# Side-chain swaps in a nanobody against a SUKH-3 protein

The target is a SUKH-3 domain-containing protein from Hymenobacter: MQEIPNSALGCRFSPLTEDCLRKAGWHAGRKVLTLKYRAYLSFYERYSWFPEVAAFLGEFGDLTIKFKQDEGGSDTLNTHACDASAGVDVSWIQEDYARRIGHSQFCVIGTAFSNHLLLFMDGAGRVYGGFDDYLCYIAEDGTKAIERICTNQPVQEIS

The starting nanobody, numbered sequentially like the target: QVQLVQSGGGLVQAGGSLRLSCAASVRLSDILLMGWYRQAPGKQRELVADINRNGIPYYADSGKGRFTISRDNAKNTVYLQMNRLKPEDTAVYYCHALVHNPSLELAWGQGTQVTVSS

Computed backbone of the complex, before any changes:
């Protein structure tokens, strides 16, 4: 007998990830105003602004999501995107990471792993992670990125 | 899962020095970032220093100029040399490491007490 994963049943999140989200203050139908994100990220920090980023931050912005690692402690996924952007230089993303990914259309959306890994999204909604010279592809959209980080799924390093 | 085993620490008079060690169960080349947080009683855990996989260190203001972080790839060990210690450096010091293999993981050591008497 095959088990059908939650994603095949139309659920966006596994029960474990949904519990992490709800404990962080998320609920289905959550909406926050995105004008502050656009003002800071696009006009002040000069990131590209996309409908995908607006949709993601409008539902998931300003959360500190705690998740368990396999045999021990917990860690965090942080969607305070303005705070995340304030800690990095936009030109670093647009120069090194953009060259390795092959385009330069990104916006910061948060951090992960005690704020060590920068999270950013492109115009297609794809989510990447970066830390100094380390760069990885995480998921094809923000919902899948949350699920994969919270459930410790593999990521693909970009050389 | 990556294991971090700490050693060093103890009691020292103000102005003294200590060296903390943290040995990893994986090669340091597989570790993106390794370093130290500390936590004093009743306070939040705060970053002290870390060093990335290219050997570039970062120091929080509290220890800048007094602390030095270094790596020994042959021993899979990172060291924190703490000089001119002050009573406010008293804390439990935790080693940490960010690893990719094949998922991302942030690992923590067991903690080492550092006590600086006046």

All structures and binding changes here are computed predictions, and none has been checked by experiment.

## CDR1 and CDR3 at the aromatic patch

What does L33K do in the nanobody's CDR1? The candidate is predicted to bind far better and becomes the parent, the design that later swaps build on. Leucine packs against the target's H116 and F131. Lysine keeps that packing, probably through its long carbon chain, and adds a hydrogen bond to H116. The binder's L32 and L98 also settle against F131.

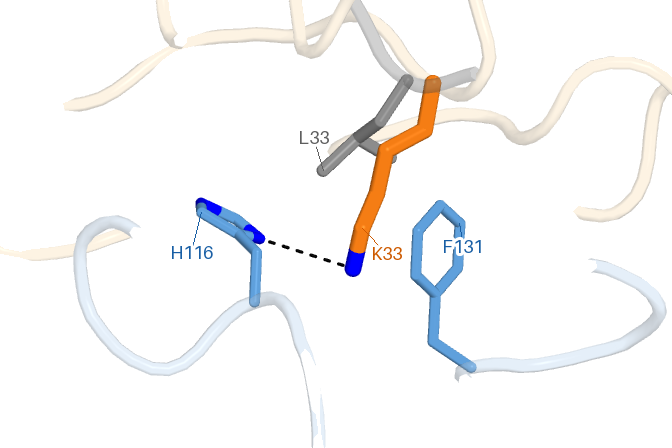
L33K beside target H116 and F131, with the old side chain gray, the new one orange and target residues blue. Throughout, dashed lines are the polar contacts of just the one model drawn; the text counts only contacts that most of the models share.

How does H100Q fare in CDR3? The modelled interaction gets stronger, and the swap is kept. Like histidine, glutamine packs on the target's Y134 and hydrogen-bonds to both Y134 and the V155 backbone. Packing on V155 and E157 disappears, as does a backbone hydrogen bond from binder P102 to V155, so the contacts do not explain the gain.

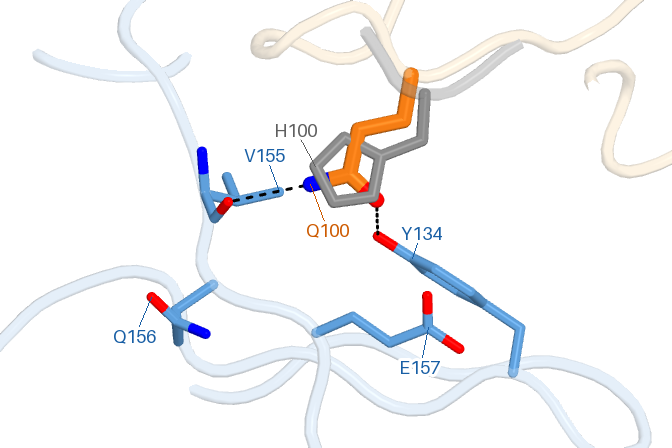
H100Q with target Y134, V155, Q156 and E157.

What happens with K33Q? Predicted binding is far worse, so lysine stays. Glutamine still hydrogen-bonds to the target's H116 and rests against F131, but no longer packs on H116. Since leucine offers only the packing, lysine's advantage may lie in doing both jobs, or in its charge.

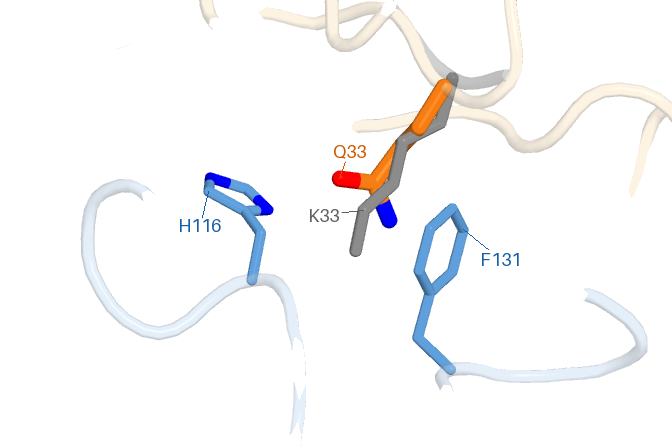
K33Q with target H116 and F131.

## CDR2 opposite D132

What comes of N52K? This candidate is predicted to bind far worse and is dropped. The parent's asparagine hydrogen-bonds to the target's D132. Lysine could in principle pair with that aspartate, but the modelled complex has no reliable arrangement, leaving the cause uncertain.

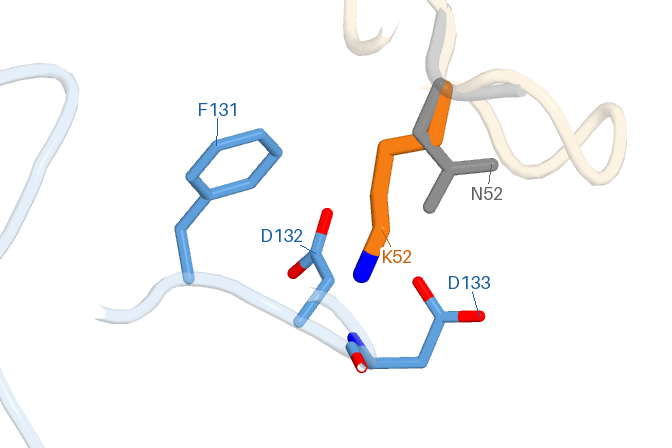
N52K laid onto the parent's pose, near target F131, D132 and D133.

## CDR3 around F113

How does the interface take L106Y? The modelled interaction weakens, and leucine stays. Tyrosine preserves leucine's backbone hydrogen bond to the target's Q69 and its packing on D75, F113 and H116, adding contact with S114 and a hydrogen bond to H116. However, the binder's framework residue Y37 loses its hydrogen bond to the S114 backbone and its packing on H116. The larger ring may gain its contacts at a neighbour's expense.

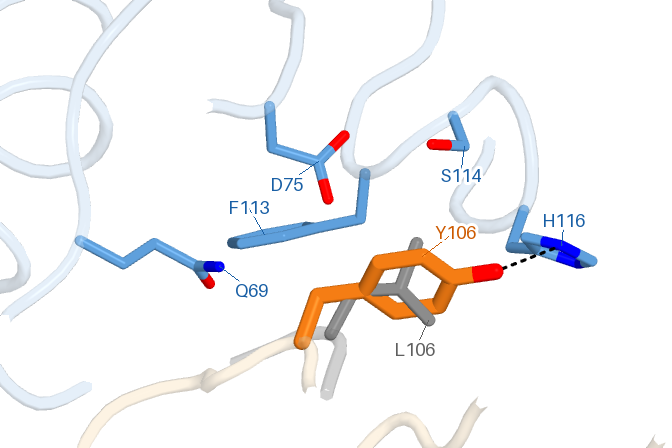
L106Y with target Q69, D75, F113, S114 and H116.

And L106R, at the same position? It too is predicted to bind worse than the parent. Arginine forms a salt bridge with the target's D75 and hydrogen bonds to Q69 and N152, but gives up leucine's packing on F113 and H116. Binder Y37 suffers the same losses as before, and K33 loses its hydrogen bond to H116. The new charge pair apparently cannot make up for that disruption.

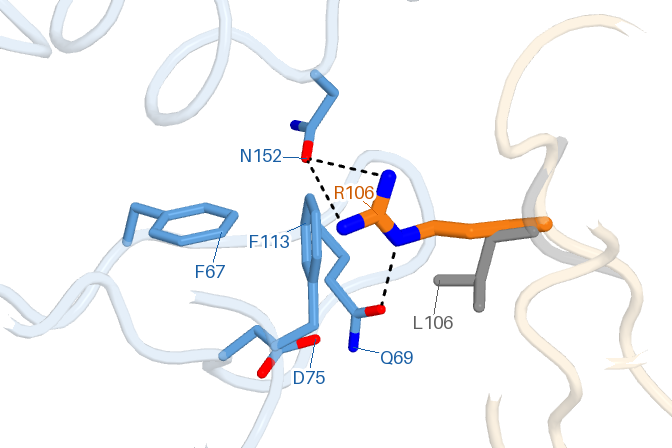
L106R near target F67, Q69, D75, F113 and N152, with the parent laid onto the new pose.

What is the effect of L104P? The modelled interaction becomes much weaker, so the parent stands. Leucine lies against the target's F113, Y134 and V155, whereas proline misses Y134. Binder Y37, S103 and L106 also lose contacts, which suggests that the short, rigid residue disturbs the loop's fit.

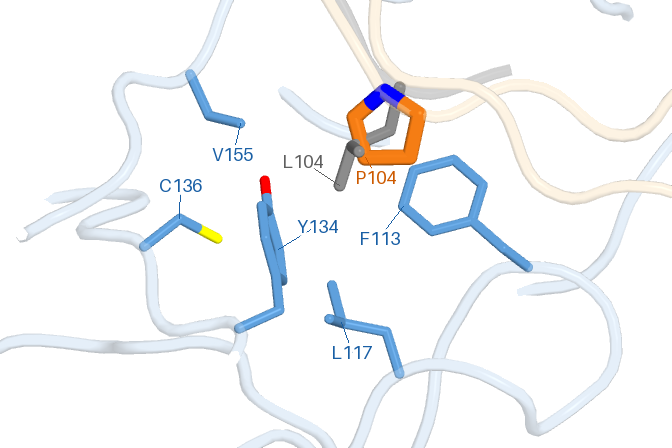
L104P with target F113, L117, Y134, C136 and V155.

Where does L106I leave things? Predicted binding is essentially unchanged, and the parent keeps leucine. Isoleucine retains the backbone hydrogen bond to the target's Q69 and the packing on D75 and F113. It lets go of H116, which binder L47 now touches. A nonpolar side chain of this size seems to suit the site.

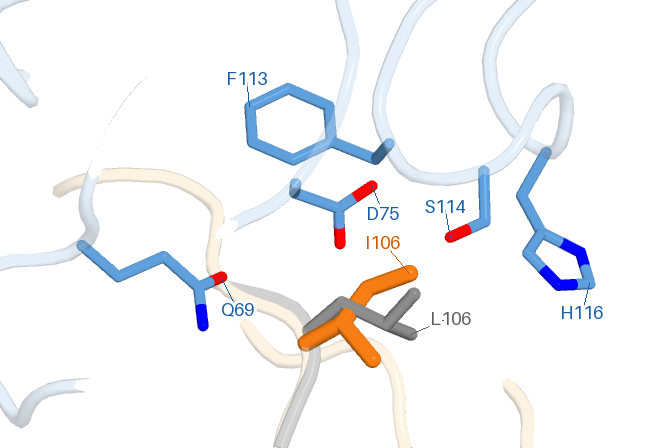
L106I with target Q69, D75, F113, S114 and H116.

## CDR3 beside Y134

What does Q100R bring? The candidate is predicted to bind much worse and is set aside. Arginine keeps glutamine's hydrogen bond to the target's V155 backbone but loses both the bond to Y134 and the packing against it. Although the acidic E157 is nearby, no salt bridge forms.

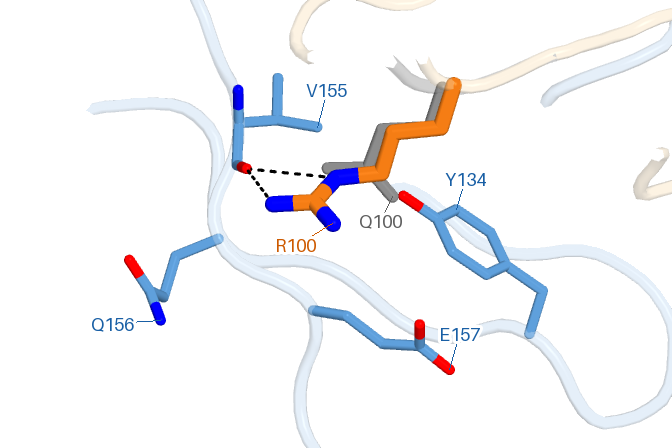
Q100R with target Y134, V155, Q156 and E157.

What about Q100N? Again the modelled interaction is far weaker, so glutamine remains. Asparagine, one carbon shorter, hydrogen-bonds to the target's Y134 but neither packs on it nor reaches the V155 backbone. Binder P102 and L106 also come away from target P154 and F113, respectively. Glutamine and histidine both pack on Y134 and outperform arginine and asparagine in the predictions, so that packing probably matters.

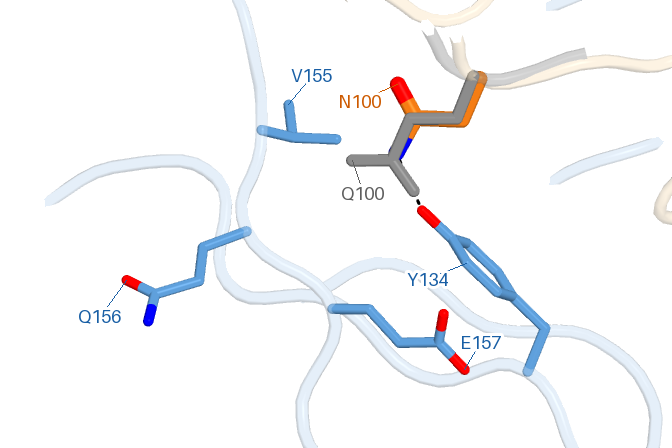
Q100N with target Y134, V155, Q156 and E157.

## CDR2 and the aspartate pair

How does N54G play out? It is predicted to bind worse and is not kept. Asparagine hydrogen-bonds to the target's D133, while glycine, with no side chain, makes no lasting contact. Binder R53 also loses its salt bridge to D133, perhaps because the loop is more flexible.

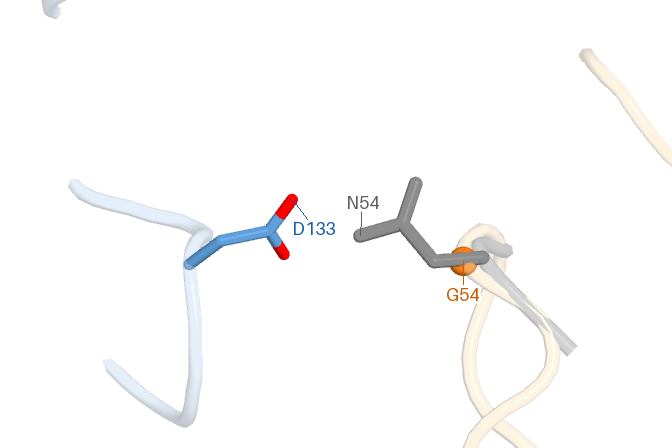
N54G with target D133.

What follows from N52S? The modelled interaction gets weaker, leaving the parent in place. Serine only grazes the target's D132, where asparagine makes a hydrogen bond. Binder N54 gains packing on D133, while L106 loses it on F113. With both a shorter and a longer replacement faring worse, asparagine's reach may be what suits this position.

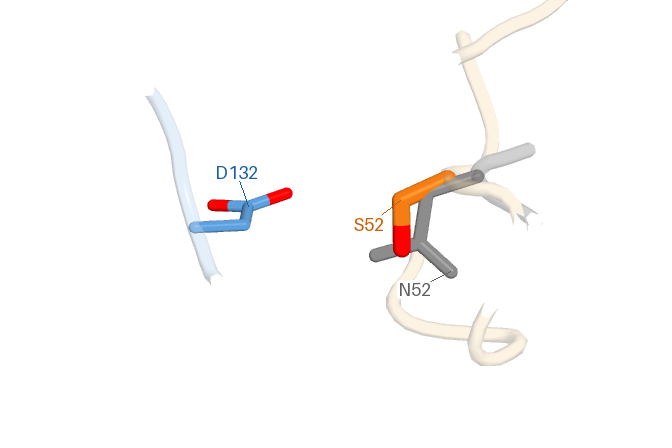
N52S with target D132.

## CDR3 from E71 to V155

What does E105Q change? This candidate is predicted to bind better and becomes the parent. Glutamate only brushes the target's Q69, E71 and F113. Glutamine packs on Q69 and E71 and hydrogen-bonds to the E71 backbone, plausibly because removing the negative charge eases repulsion from this acidic loop. Elsewhere, binder Q100 trades its hydrogen bond to the V155 backbone for one to E157, and P102 and L106 lose their packing on P154 and F113, respectively.

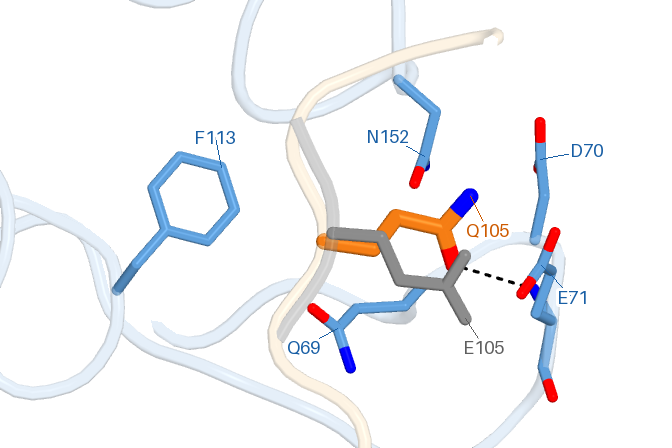
E105Q with target Q69, D70, E71, F113 and N152.

How does the loop respond to S103P? Predicted binding is worse, and serine stays. Both residues pack on the target's N152, but proline cannot donate serine's hydrogen bond to its backbone. Binder Q100 switches back from E157 to V155, P102 regains P154, and Q105 stops packing on E71. The lost bond and the shifted loop may both contribute.

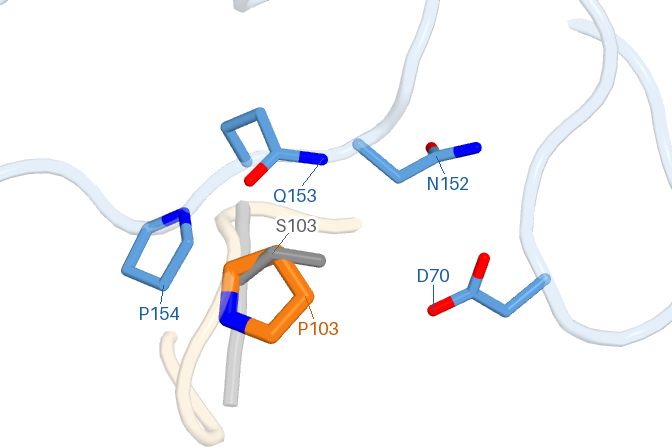
S103P with target D70, N152, Q153 and P154.

What happens with L104W? The modelled interaction is much weaker, and the swap is dropped. In this parent, leucine packs on the target's F113 and V155. Tryptophan adds L117, F131 and Y134, even hydrogen-bonding to Y134. Yet binder L98 loses F113, Q105 loses its packing on E71, and Q100 moves from E157 to V155. As with proline, a poor fit seems to unsettle the neighbours.

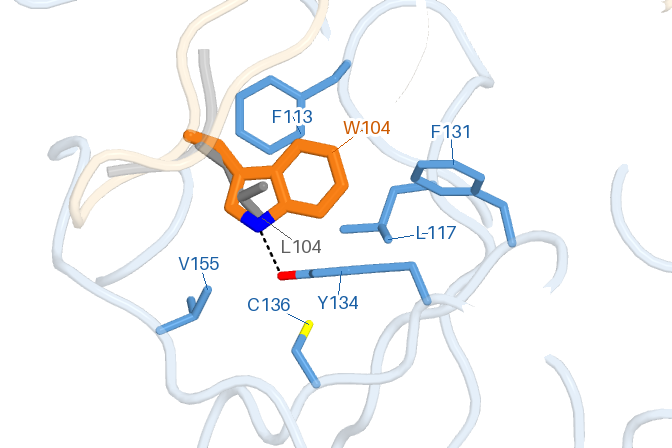
L104W with target F113, L117, F131, Y134, C136 and V155.

## CDR1 against H116

What does the reversal K33L do in this parent? It is predicted to bind far worse, so lysine is retained. Leucine still packs on the target's H116 and F131 but cannot hydrogen-bond to H116. Binder Q100 also loses its packing on Y134, while L106 regains F113. Lysine's predicted advantage therefore persists alongside the CDR3 swaps.

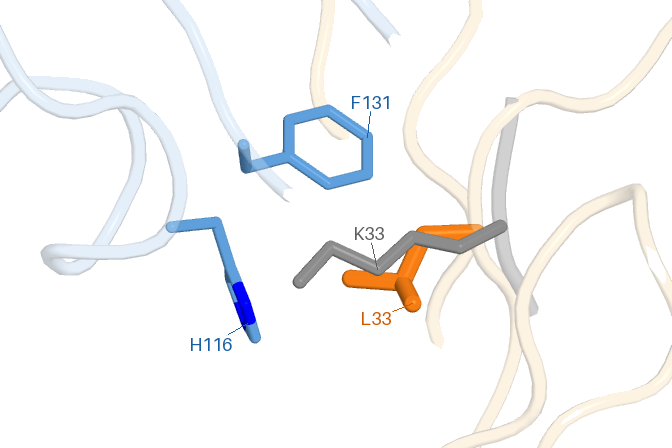
K33L with target H116 and F131.

## What this target wants

The best design is L33K/H100Q/E105Q. It is predicted to bind far better than the starting nanobody, with a confidently modelled interface.

Its sequence: QVQLVQSGGGLVQAGGSLRLSCAASVRLSDILKMGWYRQAPGKQRELVADINRNGIPYYADSGKGRFTISRDNAKNTVYLQMNRLKPEDTAVYYCHALVQNPSLQLAWGQGTQVTVSS

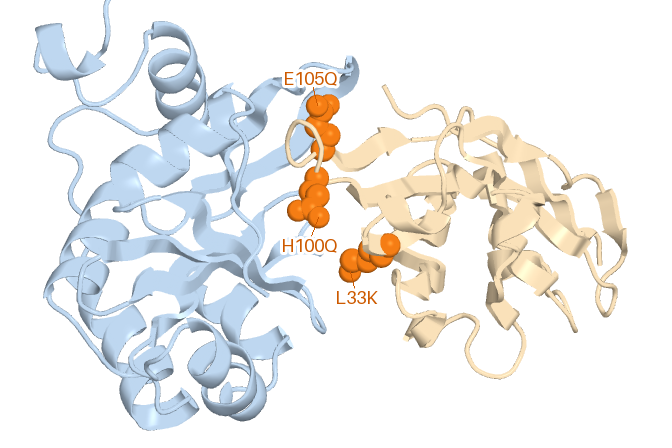
The final complex, with the target pale blue, the binder pale orange and the changed side chains as orange spheres.

The predictions favor a binder that covers the target's aromatic F113, H116, F131 and Y134, with well-placed hydrogen bonds around them. Binder position 33 does best with lysine, which both packs on and bonds to H116, and position 100 with glutamine, which does the same at Y134. Medium-sized nonpolar side chains suit the end of CDR3: leucine at 104, and leucine or isoleucine at 106.

At the polar edges, the predictions prefer neutral hydrogen-bonding residues in the binder: N52 and N54 opposite the target's D132 and D133, S103 at N152, and Q105 beside E71.

The choices to avoid in these models are a negative charge at 105, proline at 103 or 104, and shorter side chains that give up hydrogen bonds. Bulkier residues at 104 and 106 also fare worse, and the arginines and lysine tried at 106, 100 and 52 bring no benefit despite nearby acidic residues. A swap's new contacts are best judged alongside what its neighbours lose.